The target is a bacterial HIT domain-containing protein.

Target sequence: MHTLIHERVEAAVRGENPCVICRMSSGWAVLGDHQFLPGYSLLLADPIVDDLNDLPHEDRQQFLMDMATLGDAVLAITDAYRINYSIPGNEDPALHAHLHPRYEWEPAAMKSESVWAYSSEDHASRAFDKERDEPLMSAMRQYLTQRGSSTPTLIWN

Starting minibinder sequence: MTEEERRGANPRTELLYKELTQRGFDFIPKVGLDGQHITILPDEEDVPEIERLVKEYDLDITVKAQ

All structures and binding outcomes here are computed predictions, and none has been measured.

## Round 1: G8I, P29S, V31W

With G8I, P29S and V31W applied, predicted binding is greatly reduced, so the starting design remains the template, the best design so far. In it, binder Gly8 grazes target Pro135, while binder Pro29 and Val31 together cover target Ile77, Leu136, Ala139 and Gln142. The variant cannot be placed reliably. Tryptophan may crowd this largely nonpolar patch and serine may underfill it, but their effects are not separated.

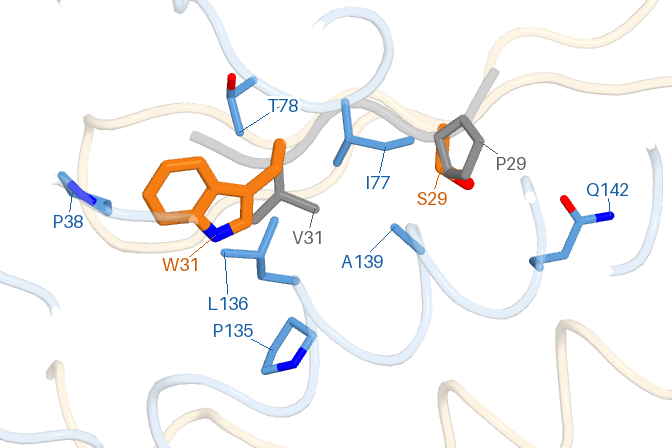
V31W and P29S near target Ile77, Leu136 and Ala139, with old side chains gray, new ones orange and target residues blue. Each close-up shows one of several predicted models, with close polar atoms joined by dashes; the description keeps to bonds found in a majority of the models.

## Round 2: E14K, G35K

E14K with G35K is predicted to bind far more weakly than the template. Binder Glu14 normally hydrogen-bonds to target Ser138 and forms a salt bridge with Arg141, and binder Gly35 brushes target Arg132 and Pro135. No dependable binding geometry emerges, possibly because each new lysine would face an arginine.

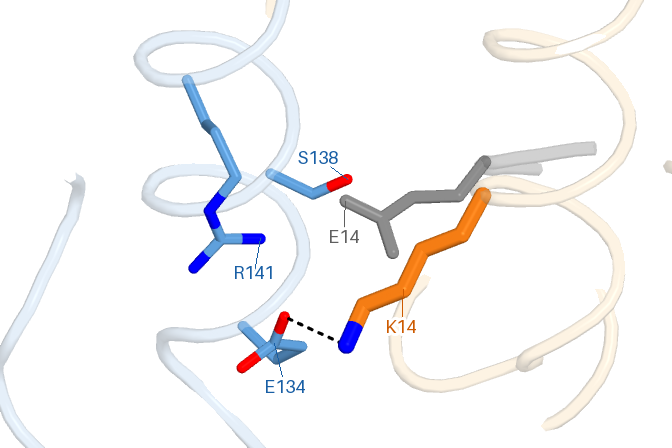
E14K beside target Glu134, Ser138 and Arg141.

## Round 3: E14D, D26W, I28L

Once E14D, D26W and I28L are in, binding is expected to decrease. Binder Trp26 rests against target Gln146, and binder Leu28 reaches target Tyr143 as well as Ala76. Binder Asp14 keeps the hydrogen bond to target Ser138 but, one carbon shorter, loses the Arg141 salt bridge. That loss may outweigh the added packing.

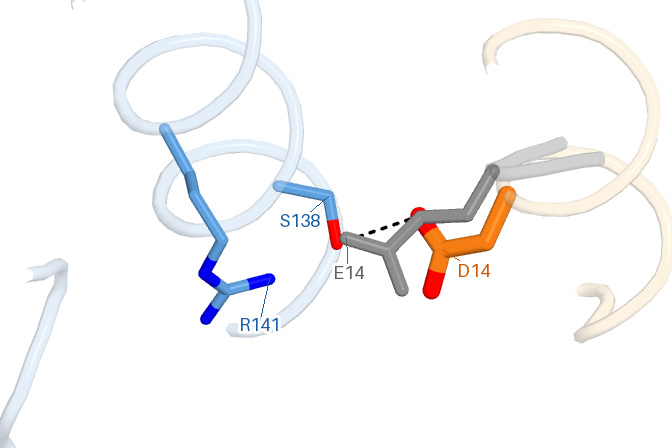
E14D beside target Ser138 and Arg141.

## Round 4: K30I

Modelled binding after K30I moves sharply downward. In the template, binder Lys30 pairs with target Asp79 and hydrogen-bonds to the backbone of Ala76 and Thr78. The variant's placement is uncertain, but an isoleucine side chain can make none of these bonds, which probably explains the drop.

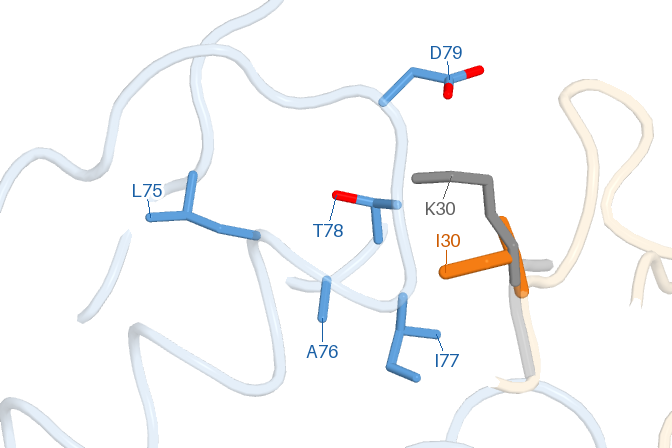
K30I overlaid on the template's pose, near target Ala76, Thr78 and Asp79.

## Round 5: E14F, I38V

Under E14F and I38V, the interface is predicted to become much weaker. No convincing complex forms. Phenylalanine cannot replace glutamate's polar bonds to target Ser138 and Arg141, which seems a likelier cause than trimming binder Ile38, only lightly in contact with target Pro135.

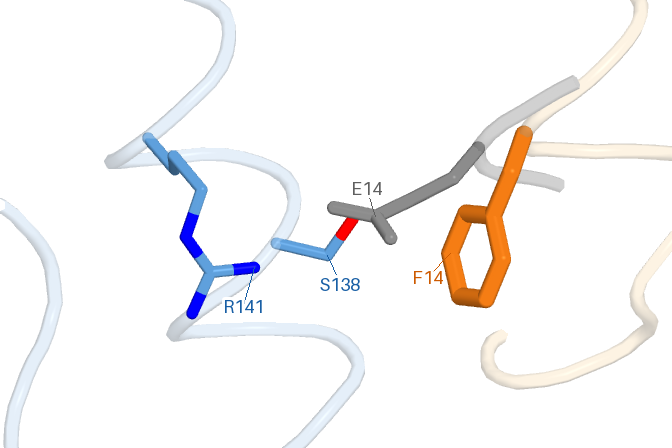
E14F beside target Ser138 and Arg141.

## Round 6: K30E, L33Y, D34A

For the K30E, L33Y, D34A variant, we'd expect weaker binding than the template's. Binder Leu33 had leaned on target Tyr103 and Trp105, and binder Asp34 had skimmed target Arg132. Binder Glu30 could repel target Asp79, though without a trustworthy pose that is only an inference.

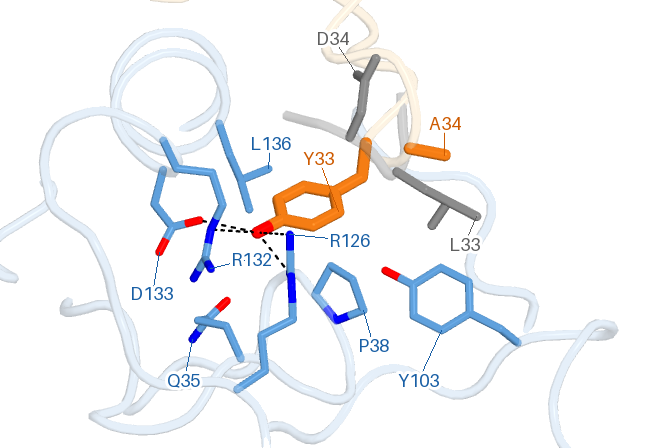
L33Y and D34A near target Tyr103, Arg126 and Arg132.

## Round 7: Y17K, K30Q, L33V

With Y17K, K30Q and L33V applied, computed binding is greatly reduced. The binder gives up the ring that lay against target Gln142, the charge that paired with Asp79, and some bulk near Tyr103 and Trp105. The new arrangement is unresolved, and no single substitution can be blamed.

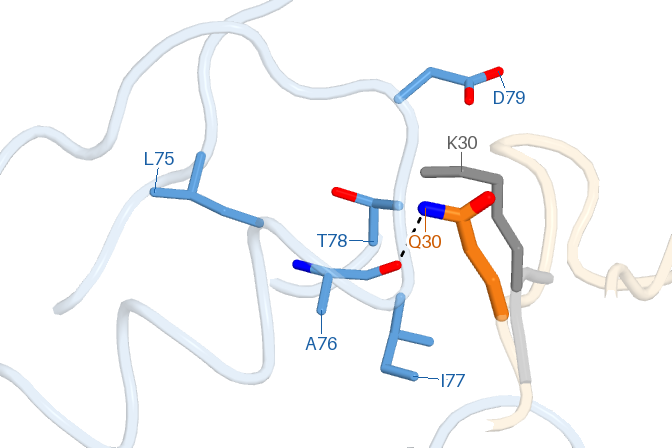
K30Q near target Ala76, Thr78 and Asp79.

## Round 8: Y17H, F27N, P29A

Against the template, Y17H with F27N and P29A is predicted to be far weaker. Binder Tyr17, Phe27 and Pro29 all press on target Gln142, and all become smaller. Thinning that cluster may be why the variant finds no well-defined position.

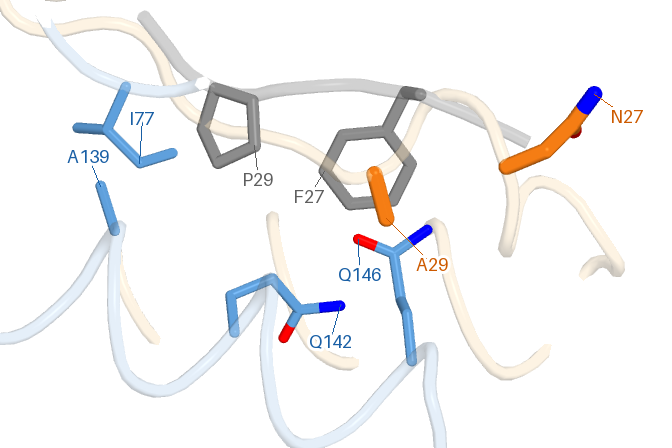
P29A and F27N overlaid on the template's pose, near target Ile77, Ala139, Gln142 and Gln146.

## Round 9: L33P

Once L33P is in, binding is expected to increase, and this variant becomes the template. The binder's loop residue loses its packing against target Tyr103 and Trp105 and now just grazes Asp79. The contacts don't explain the gain, although proline might hold the loop in a favorable shape.

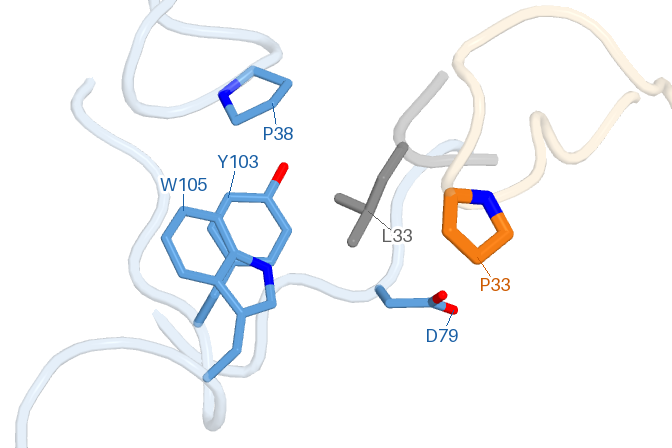
L33P with target Asp79, Tyr103 and Trp105.

## Round 10: P11K, K30H

Modelled binding after P11K and K30H moves upward, and both are carried forward. Binder His30 trades lysine's salt bridge with target Asp79 for a hydrogen bond, loses the bond to the Thr78 backbone, and nestles against Ile77 and Thr78. A salt bridge therefore looks dispensable here.

Binder position 11 has no lasting target contact before or after, yet Glu3, Arg6 and Arg7 on the same helix now meet target Glu131. Removing a proline may let that helix settle differently, but either substitution could be responsible for the gain.

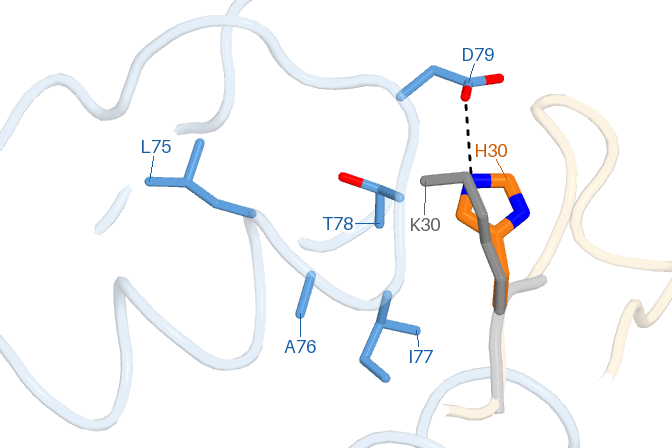
K30H beside target Ile77, Thr78 and Asp79.

## Round 11: Y17H, F27Y

Under Y17H and F27Y, the interface is predicted to weaken. Binder His17 still lies against target Ser138 and Gln142. Binder Tyr27, however, loses phenylalanine's contact with target Gln142 and its backbone hydrogen bond to Gln146, and binder Pro29 also leaves target Gln142. The added hydroxyl may shift the strand, though it is not tested alone.

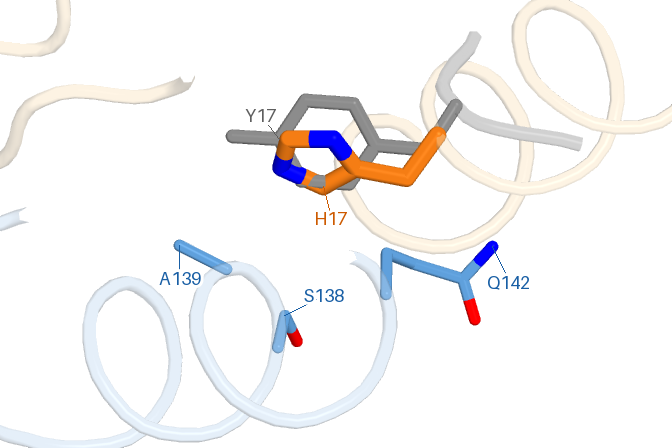
Y17H beside target Ser138, Ala139 and Gln142.

## Round 12: Y17Q, P29L

For the Y17Q, P29L variant, we'd expect much weaker binding than the template's. Both positions lose target Gln142, and binder Leu29 also loses target Ile77, keeping only Ala139. The salt bridge from binder Glu14 to target Arg141 disappears too, suggesting that a poor local fit disturbs neighboring contacts.

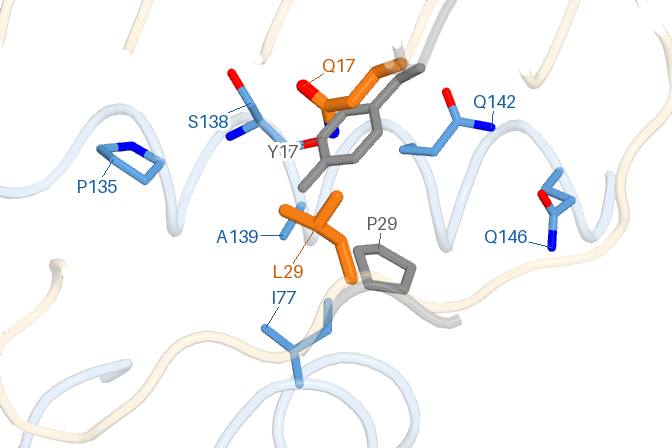
P29L and Y17Q near target Ile77, Ser138, Ala139 and Gln142.

## Round 13: Y17N, F27H

With Y17N and F27H applied, predicted binding is greatly reduced. The two binder rings flanking target Gln142 give way to smaller, more polar groups. Lost packing is a plausible cause, but the complex is too uncertain to show new contacts.

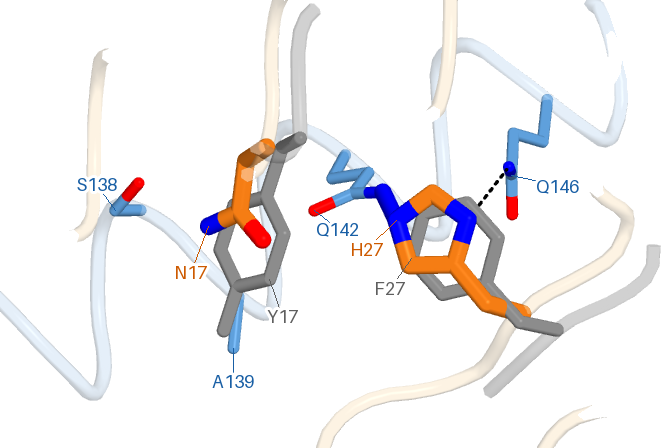
F27H and Y17N near target Ser138, Gln142 and Gln146.

## Round 14: E3K, R6M, H37S

E3K with R6M and H37S is predicted to bind more strongly than the template, and all three are kept. Binder Glu3 had put a negative charge against target Glu131, whereas lysine forms salt bridges with both Asp129 and Glu131. Binder Met6 preserves arginine's packing against target Glu131, and binder position 37 makes no persistent contact in either form. The charge reversal is the likeliest contributor, though it is not isolated.

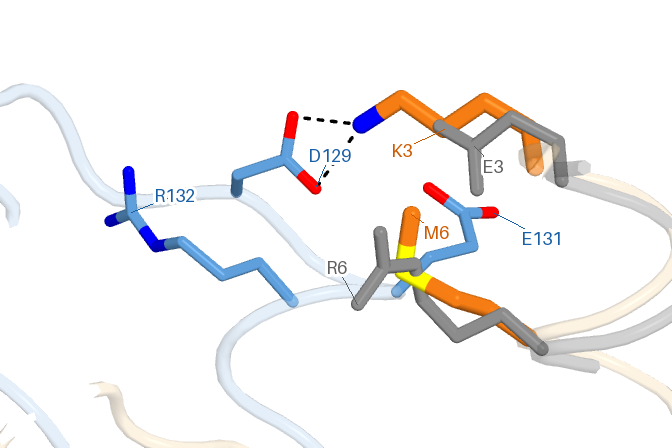
E3K and R6M beside target Asp129, Glu131 and Arg132.

## Round 15: Y17F, F27W, V31I

Once Y17F, F27W and V31I are in, binding is expected to decrease. Binder Phe17 adds target Ala139, and binder Trp27 keeps the old contacts. Binder Ile31 retains its backbone hydrogen bond to target Ile77 but swaps packing there for Ala139. Elsewhere, binder Pro29 loses target Gln142, and binder Gln36 loses its hydrogen bond to the target's Arg132 backbone. With gains and losses mixed, the contacts offer no clear cause.

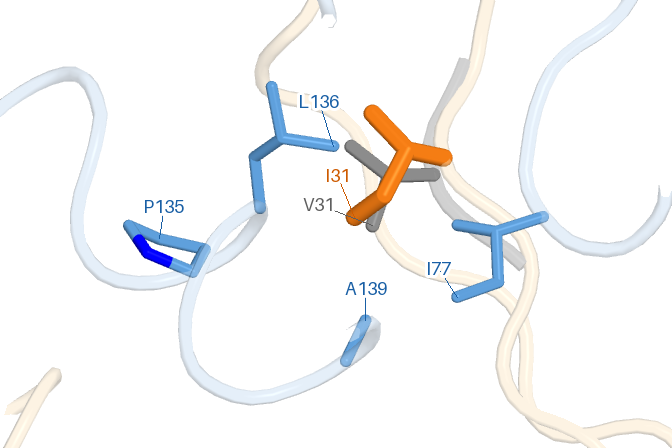
V31I among target Ile77, Pro135, Leu136 and Ala139.

## Round 16: F27H

Modelled binding after F27H moves downward. Binder His27 keeps phenylalanine's contacts and adds hydrogen bonds to target Gln142 and Gln146, so the contacts alone don't account for the decline. Perhaps stripping water from the more polar ring costs more than those bonds repay.

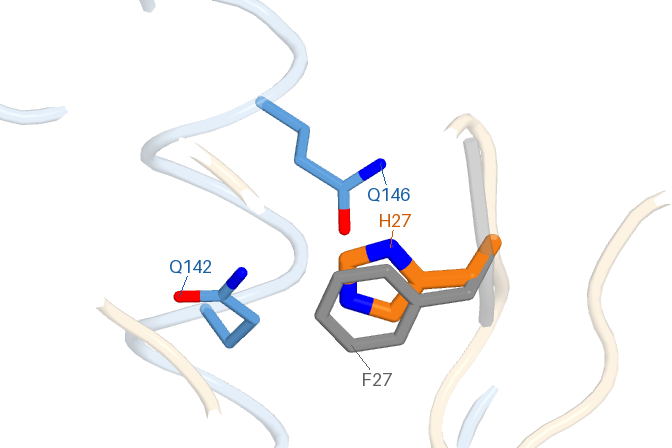
F27H beside target Gln142 and Gln146.

## Round 17: K3D, V31M

Under K3D and V31M, the interface is predicted to become much weaker. Binder Asp3 forfeits the salt bridges to target Asp129 and Glu131 and brings a like charge near Glu131. Binder Met31 keeps valine's contacts and adds target Pro135. The charge change is the stronger suspect, although methionine's bulk may also matter.

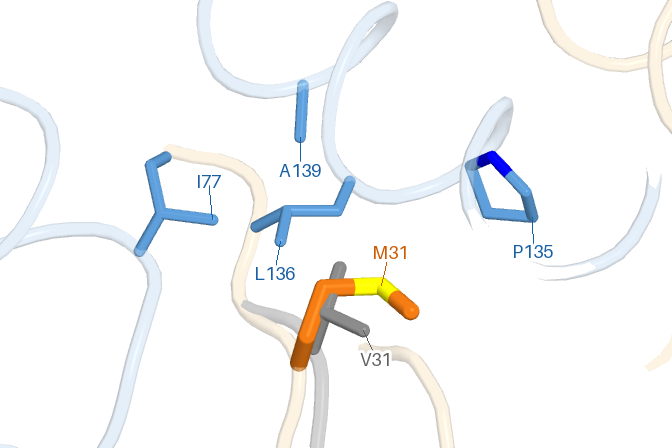
V31M among target Ile77, Pro135, Leu136 and Ala139.

## Round 18: Y17E

For the Y17E variant, we'd expect far weaker binding than the template's. Binder Glu17 hydrogen-bonds to target Ser138 but loses tyrosine's packing against Ser138 and Gln142. One helical turn away, binder Glu14 loses its bonds to target Ser138 and Arg141. Replacing the ring with a second acid appears to unsettle this stretch of the interface.

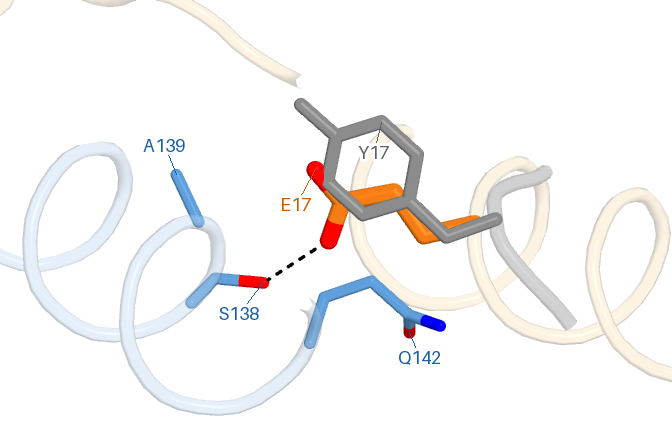
Y17E beside target Ser138, Ala139 and Gln142.

## The best design

The template from round 14 is the best overall and is predicted to bind far better than the start. It carries E3K, R6M, P11K, K30H, L33P and H37S.

Final sequence: MTKEEMRGANKRTELLYKELTQRGFDFIPHVGPDGQSITILPDEEDVPEIERLVKEYDLDITVKAQ

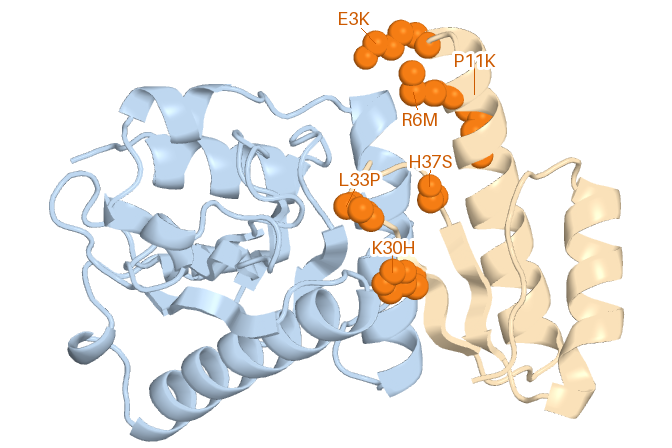
The final complex, with the target pale blue, the binder pale orange and side chains that differ from the start as orange spheres.

## What this target wants

On the binder's first helix, the predictions favor a positive residue at position 3 facing target Asp129 and Glu131, a glutamate at 14 long enough to reach target Arg141, and tyrosine at 17 against target Ser138 and Gln142.

On the binder's first strand, they favor phenylalanine at 27 beside target Gln142, with compact Pro29 and Val31 over target Ile77, Leu136 and Ala139. Backbone hydrogen bonds tie this strand to target Gln146 and Ile77. Binder position 30 does well with histidine or lysine bonding to target Asp79, and proline is preferred to leucine at loop position 33.

The predictions argue against acids at binder positions 3, 17 and 30, isoleucine at 30, more polar side chains at 27, larger ones at 31, and replacing Glu14 or Pro29. Only K30I, L33P, F27H and Y17E are tested alone, so the other preferences are more tentative.